# Stepwise edits to a minibinder against a bacterial SnoaL-like domain protein

The target is a bacterial SnoaL-like domain protein.

Target sequence: MTERYGNADQLRSIDKIRDDHVMALNSGDADAWVAQFADDGVQMPPNAPENVGKTQIGQWSAGFLSTFKVQFELDVDEVRVIGDWAFERGDYVIGLNPVAGGPSMGERGKYITIYHYGDRNGWRIARDIWNSNNPLSA

Starting binder sequence: MKKASIELVRVNKKKGVFVFRKISPEGKQRYVAVFTDPDNQKEALEEVLKAAKEEGIEVKGPEDIKKLLAELKQ

This is the structural model for those sequences.
Amino acid sequence: MTERYGNADQLRSIDKIRDDHVMALNSGDADAWVAQFADDGVQMPPNAPENVGKTQIGQWSAGFLSTFKVQFELDVDEVRVIGDWAFERGDYVIGLNPVAGGPSMGERGKYITIYHYGDRNGWRIARDIWNSNNPLSA
Amino acid sequence: MKKASIELVRVNKKKGVFVFRKISPEGKQRYVAVFTDPDNQKEALEEVLKAAKEEGIEVKGPEDIKKLLAELKQ
Repeated sequence: MTERYGNADQLRSIDKIRDDHVMALNSGDADAWVAQFADDGVQMPPNAPENVGKTQIGQWSAGFLSTFKVQFELDVDEVRVIGDWAFERGDYVIGLNPVAGGPSMGERGKYITIYHYGDRNGWRIARDIWNSNNPLSA
Repeated sequence: MKKASIELVRVNKKKGVFVFRKISPEGKQRYVAVFTDPDNQKEALEEVLKAAKEEGIEVKGPEDIKKLLAELKQ
């Protein structure tokens, strides 16, 4: 069961951001991915420094999607709206097919996305962090 | 008993990507994508819908899907 807390309009708006986010990854569209972030958003990929603001997020996202053709699935466990903020957590499965060739790879992991409601653009991703369930090598 | 459901939430005809939101009978929300070639988008989408019917999965927004199928080439 996906736990959902918030009014229907807030949850629907957040669902639309997630719909577009999932589409952007599966279509290899870095600009569409970045568009889901607030102007002061922070993206926190695993094993790398955080990316602050749309310029850094765009550079990282374009680099990632130019390296891999992506198949991305998402399980939503919880969405909770608190005032002008919301958090979401869940699990992901991602397939990574290197554009340059070579074996496909993939992982399962978990994420938290924090959304913020701004006056100009409505709901946007304020913080996005994820990491793999794979253990570190000994 | 509640039925599972599936809804087409985003379409990118140029890239051949169709994003579905699935809801299990228990209310678990999952996103999946279907990848198509330009020449088989209608058939691929029809196969997803046929599989949903055979498994007793409710298809949400059937009128919008019918309109999309009429617009797609084989």

All structures and changes in binding described here are computed predictions, not measurements.

## Step 1: K15H/V17Y/A33Y

Against the starting design, which is the first reference, the predicted verdict on K15H/V17Y/A33Y is strongly detrimental. In the reference, all three positions rest against a target helix: loop residue K15 on S27, strand residue V17 on M23, N26 and S27, and strand residue A33 on N26. The variant cannot be placed reliably on the target. Two tyrosines may overcrowd a surface that fits small side chains, although no single edit can be blamed.

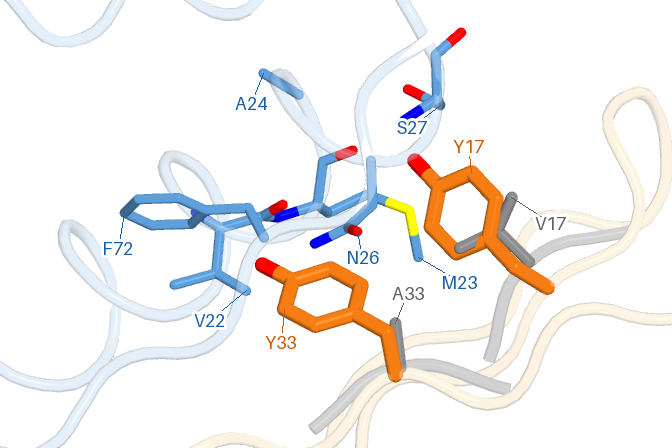
Binder edits A33Y and V17Y laid onto the reference pose, with old side chains gray, new ones orange, and target residues including M23, N26 and S27 blue. In every panel, a dashed line is a polar contact in that particular model; the text follows the consensus of the predictions, so the two can differ.

## Step 2: V17I/R30K/Y31R

Under V17I/R30K/Y31R, interaction with the target is predicted to be heavily disfavoured. Y31, on the binder's third strand, normally hydrogen-bonds to target R18 and D19, lies against V22, L74 and V76, and pairs its backbone with L74. Binder R30 forms a salt bridge with target D75, and binder V17 meets the target helix. No dependable binding mode emerges for the variant. Replacing an aromatic ring with a flexible, charged chain is the most drastic of the three changes and a plausible cause, but it is not tested alone.

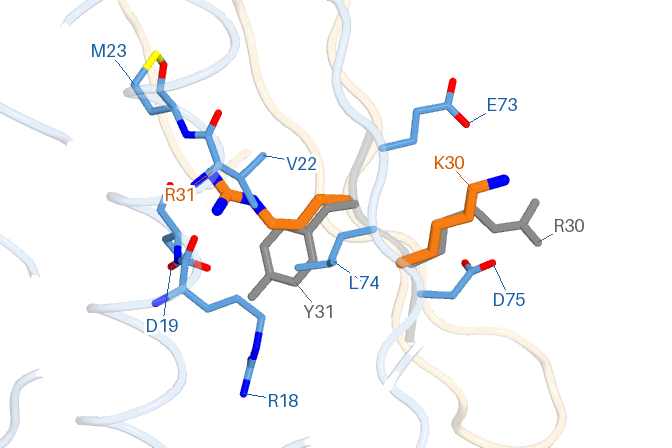
Y31R and R30K overlaid on the reference pose, near target R18, D19, V22, L74 and D75.

## Step 3: N12V/R21E/R30G

If N12V/R21E/R30G is made, binding is expected to be far poorer. In the reference, binder N12 touches target M23, while binder R21 and R30 form salt bridges with target D19 and D75, respectively. The variant's position on the target is uncertain. Glutamate at position 21 could repel D19, and glycine at position 30 could loosen the third strand as well as removing a charge pair.

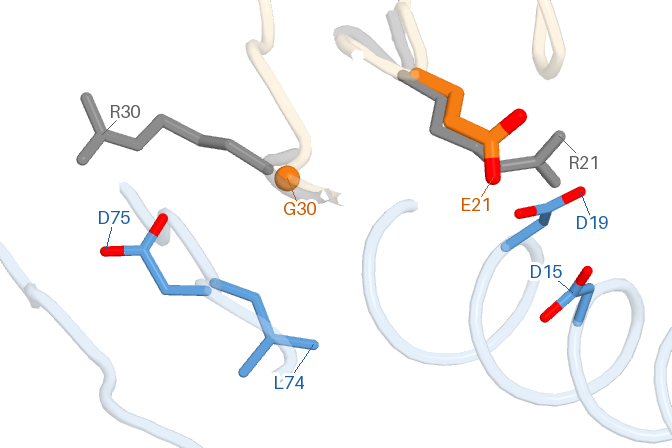
R30G and R21E superimposed on the reference pose, with target D15, D19, L74 and D75.

## Step 4: Q29M

The computed verdict on Q29M is beneficial. On the binder's third strand, Q29 touches target T2, hydrogen-bonds to R4, and makes backbone hydrogen bonds with T2 and V76. Methionine gives up the bond to R4, keeps the rest and adds packing against V76. This suggests that a flexible nonpolar side chain suits the spot beside that valine better than an amide does. The variant becomes the reference.

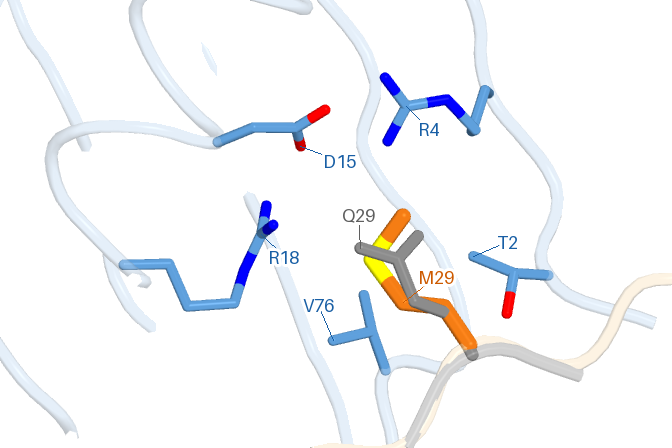
Q29M among target T2, R4, D15, R18 and V76.

## Step 5: R10A/K22I/F35H

Under R10A/K22I/F35H, the modelled interaction is favoured. On the binder's first strand, R10 contacts target M23 and forms salt bridges with D19 and D20, whereas alanine retains only the M23 contact. Binder position 22, on the second strand, has no lasting contact as either lysine or isoleucine. On the third strand, H35 lies against target N26 and Q71 as phenylalanine does, and adds a hydrogen bond to N26.

A polar ring may better match these two amides, and isoleucine may stabilize its strand, but the contributions cannot be separated. All three edits join Q29M in the reference.

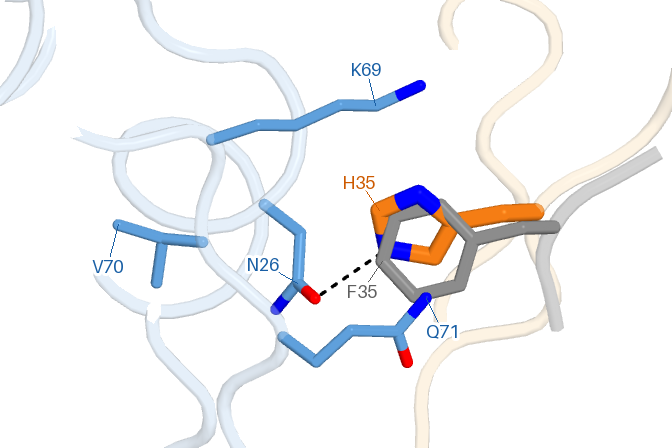
F35H beside target N26, K69, V70 and Q71.

## Step 6: P25A

If P25A is made, predicted binding is comparable. This binder loop position has no steady contact with the target before or after the edit, and the rigidity of proline appears dispensable. The reference keeps P25.

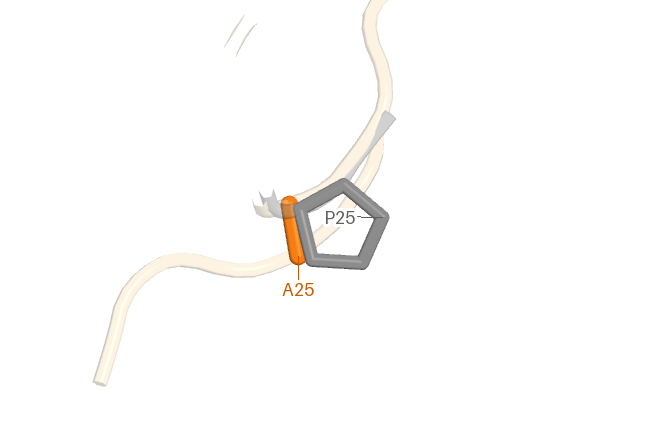
P25A, with no target residue near enough to be drawn.

## Step 7: V9W/K15R/H35M

The V9W/K15R/H35M variant is computed to be highly detrimental. In the reference, binder V9 sits against target D19, binder K15 against target S27, and binder H35 against target N26 and Q71. The variant yields no trustworthy complex. Tryptophan may be too bulky beside the target helix, and methionine is a poor substitute for histidine as a hydrogen-bond partner of N26. Either could contribute, as could the loop edit.

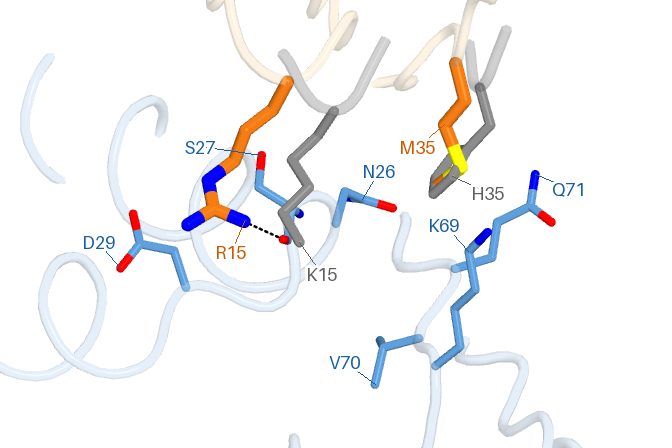
H35M and K15R with nearby target residues, including N26, S27, D29 and Q71.

## Step 8: R21Y

Under R21Y, interaction is expected to be strongly disfavoured. Arginine reaches from the binder's second strand to form a salt bridge with target D19, while tyrosine makes no persistent contact. Because this edit stands alone, it points to the charge pair as an important part of the interface. Loss of the same pair may also help explain step 3.

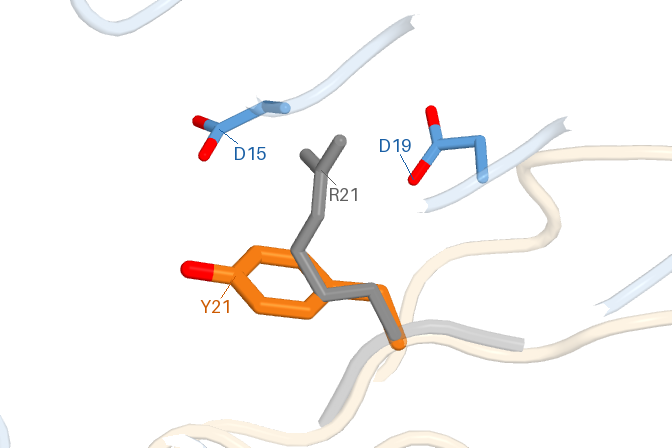
R21Y with target D15 and D19.

## Step 9: E47K

With E47K, binding is predicted to remain similar. The position lies in the binder's first helix and engages the target with neither charge, which probably explains why the reversal matters so little. The edit is not carried forward.

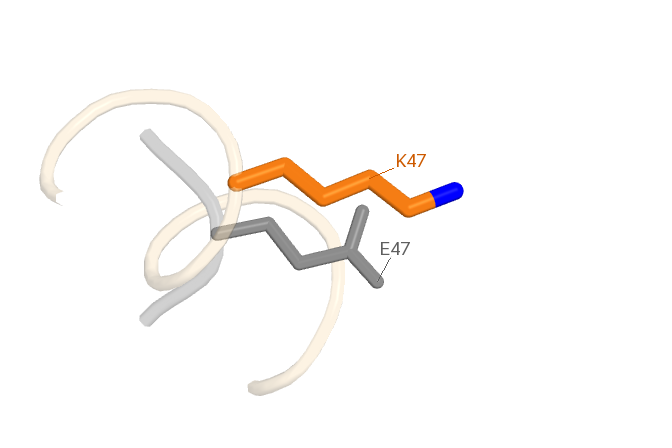
E47K, with no target residue within drawing range.

## Step 10: A10G/N12Y/Y31F

The predicted verdict on A10G/N12Y/Y31F is severely detrimental. Binder A10 and N12 both rest on target M23 in the reference, and binder Y31 hydrogen-bonds to target R18 and D19. The variant has no well-defined placement. Phenylalanine keeps the ring but lacks the hydroxyl needed for side-chain hydrogen bonds, glycine may weaken the first strand, and tyrosine at position 12 may crowd M23. The result fits a role for the Y31 hydroxyl without isolating it.

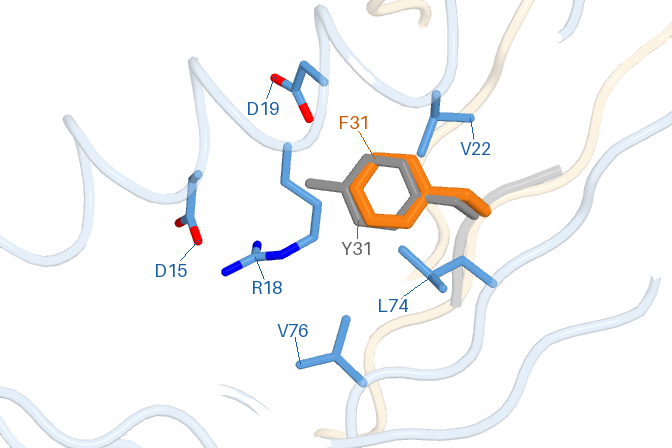
Y31F surrounded by target D15, R18, D19, V22, L74 and V76.

## Step 11: G27F/K28S/R30N

Under G27F/K28S/R30N, the computed interaction is sharply disfavoured. Along the reference's third strand, G27 pairs its backbone with target T2, K28 touches target M1 and D75 and forms a salt bridge with D77, and R30 forms another with D75. The variant cannot be positioned with confidence. Removing both positive charges may weaken attraction to the acidic target strand, and phenylalanine may disturb the backbone pairing that glycine allows.

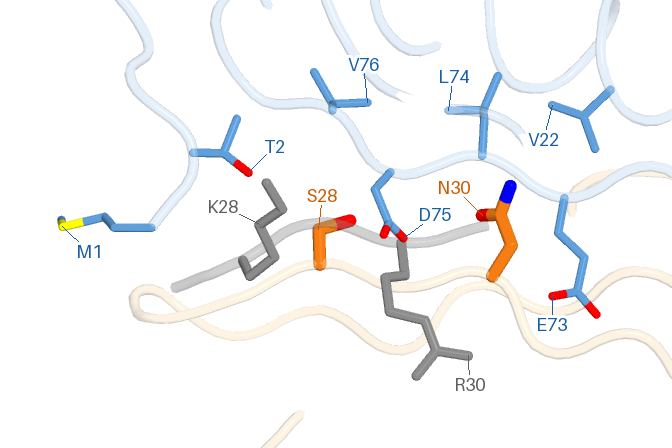
K28S and R30N laid onto the reference pose, with target residues including M1, T2 and D75.

## Step 12: N40K

The modelled effect of N40K is inconsequential. Neither side chain at this binder loop position holds a contact with the target. Elsewhere, binder A33 gains a backbone hydrogen bond to target Q71, and binder V17 loses its contact with target S27. These shifts bring no evident net gain, and the reference stands.

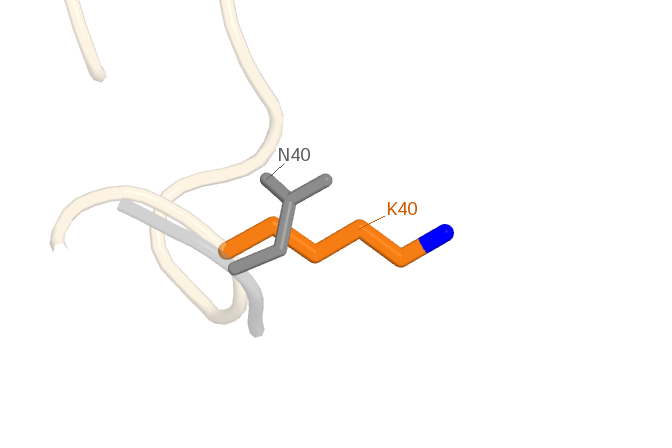
N40K, with no target residue close enough to show.

## Step 13: K13R

Under K13R, interaction is predicted to be essentially unaffected. The edit preserves a positive charge in a binder loop, and neither residue finds a stable partner on the target. K13 is retained.

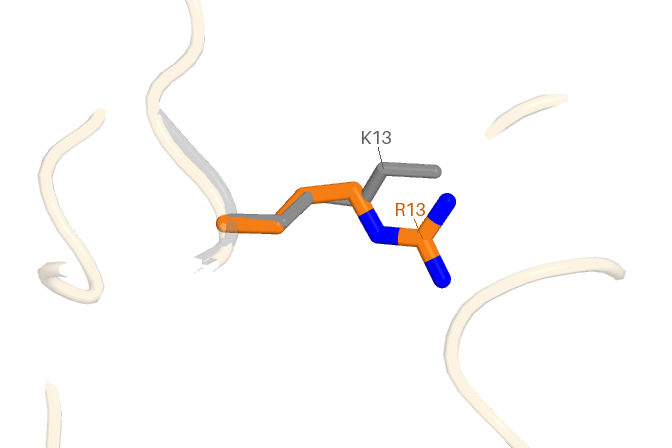
K13R, with no target residue near enough to appear.

## Step 14: M1S

If M1S is made in the binder, binding is expected to be comparable. The binder's first residue has no sustained target contact in either form, so a smaller, more polar side chain probably has little to alter. The edit is dropped.

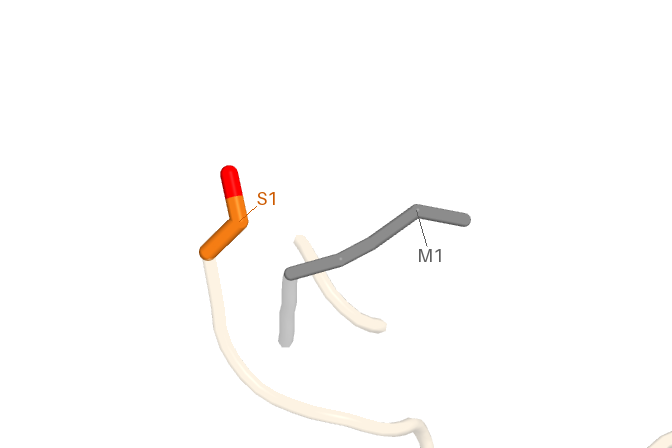
Binder edit M1S, with the old binder laid onto the new pose and no target residue close enough to draw.

## Step 15: S5T

The computed verdict on S5T is inconsequential. Threonine generally suits strands, but this position on the binder's first strand makes no steady target contact with or without the added methyl group. The reference is unchanged.

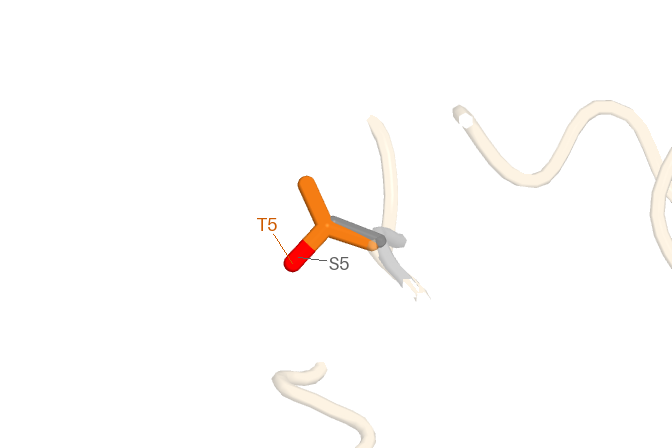
S5T, with the target too distant to be drawn.

## Step 16: K3R

Under K3R, the modelled interaction stays about the same. Lysine and arginine carry the same charge, and neither settles against the target from this loop near the binder's amino terminus. The reference keeps K3.

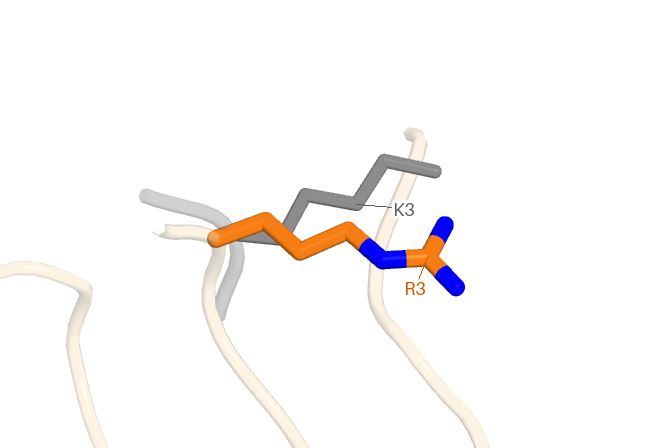
K3R, with no target residue in drawing range.

## Step 17: A33V

If A33V is made, predicted binding is much the same. On the binder's third strand, valine keeps alanine's contact with target N26, adds packing against E73, and makes backbone hydrogen bonds to Q71 and E73. Neighbouring binder V32 loses its own contact with E73, so the gains may be offset. A modestly larger side chain appears to fit, but it is not adopted.

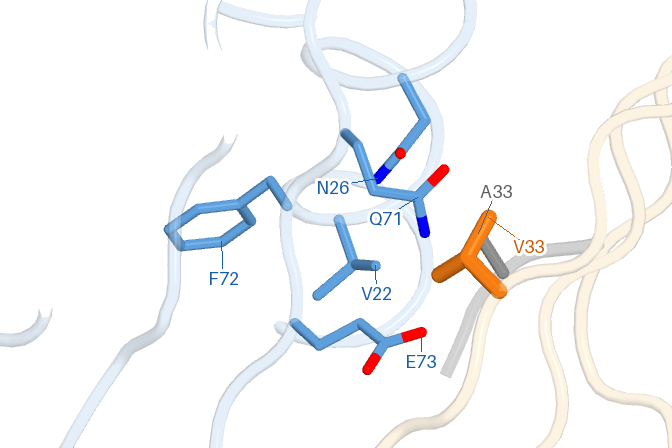
A33V with target V22, N26, Q71, F72 and E73.

## Step 18: E26W/K28N/R30K

The E26W/K28N/R30K variant is predicted to be inconsequential. Binder loop position 26 only grazes target M1 as either residue. Binder N28 replaces lysine's packing and its salt bridge to target D77 with a hydrogen bond to the backbone of target M1. Binder K30 still touches target D75 but forms no salt bridge.

The two salt bridges thus seem dispensable in this combination, so their loss alone may not explain step 11, which also replaces G27 and leaves position 30 uncharged. The reference is kept.

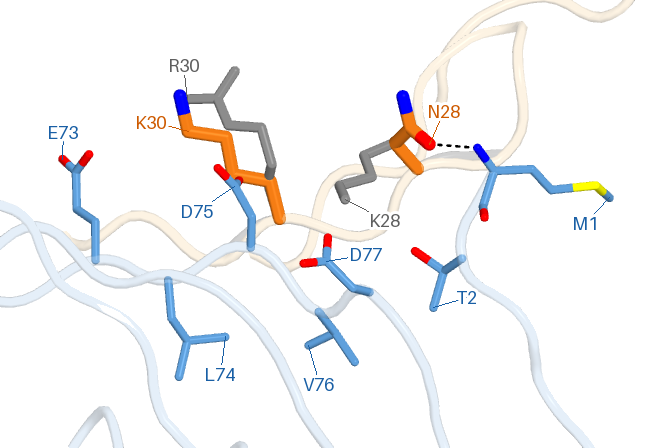
K28N and R30K alongside target residues including M1, T2, D75 and D77.

## The final design

The best design overall is R10A/K22I/Q29M/F35H, which combines steps 4 and 5. It is predicted to bind better than the starting design, and its interface is modelled with confidence.

Final binder sequence: MKKASIELVAVNKKKGVFVFRIISPEGKMRYVAVHTDPDNQKEALEEVLKAAKEEGIEVKGPEDIKKLLAELKQ

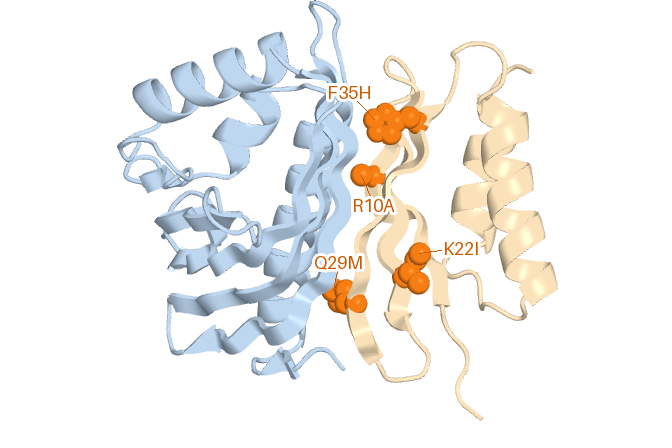
The whole final complex, with the target pale blue, the binder pale orange, and side chains that differ from the start as orange spheres.

## What the target wants from a binder

The predictions favour a binder sheet whose third strand pairs with the target backbone, through binder G27, M29 and Y31 opposite target T2, V76 and L74, while its face covers the target helix. Single edits give the clearest side-chain preferences: positively charged arginine at binder position 21, facing target D19, and nonpolar methionine at position 29, against target V76.

Combined edits give weaker support for tyrosine at binder position 31, which offers both packing and hydrogen bonds to target R18 and D19, and for histidine at position 35, a polar ring that bonds to target N26. Compact side chains at binder positions 9, 10, 17 and 33 appear to suit the target helix from D19 to S27. The salt bridges from binder positions 10, 28 and 30 can be lost in some combinations, and single edits away from the interface make little predicted difference.

The predictions argue most directly against losing the charge pair at binder R21. With less certainty, they also discourage replacing Y31, introducing glycine into the contacting strands, and placing bulky aromatic residues at binder positions 9, 12, 17, 27 or 33.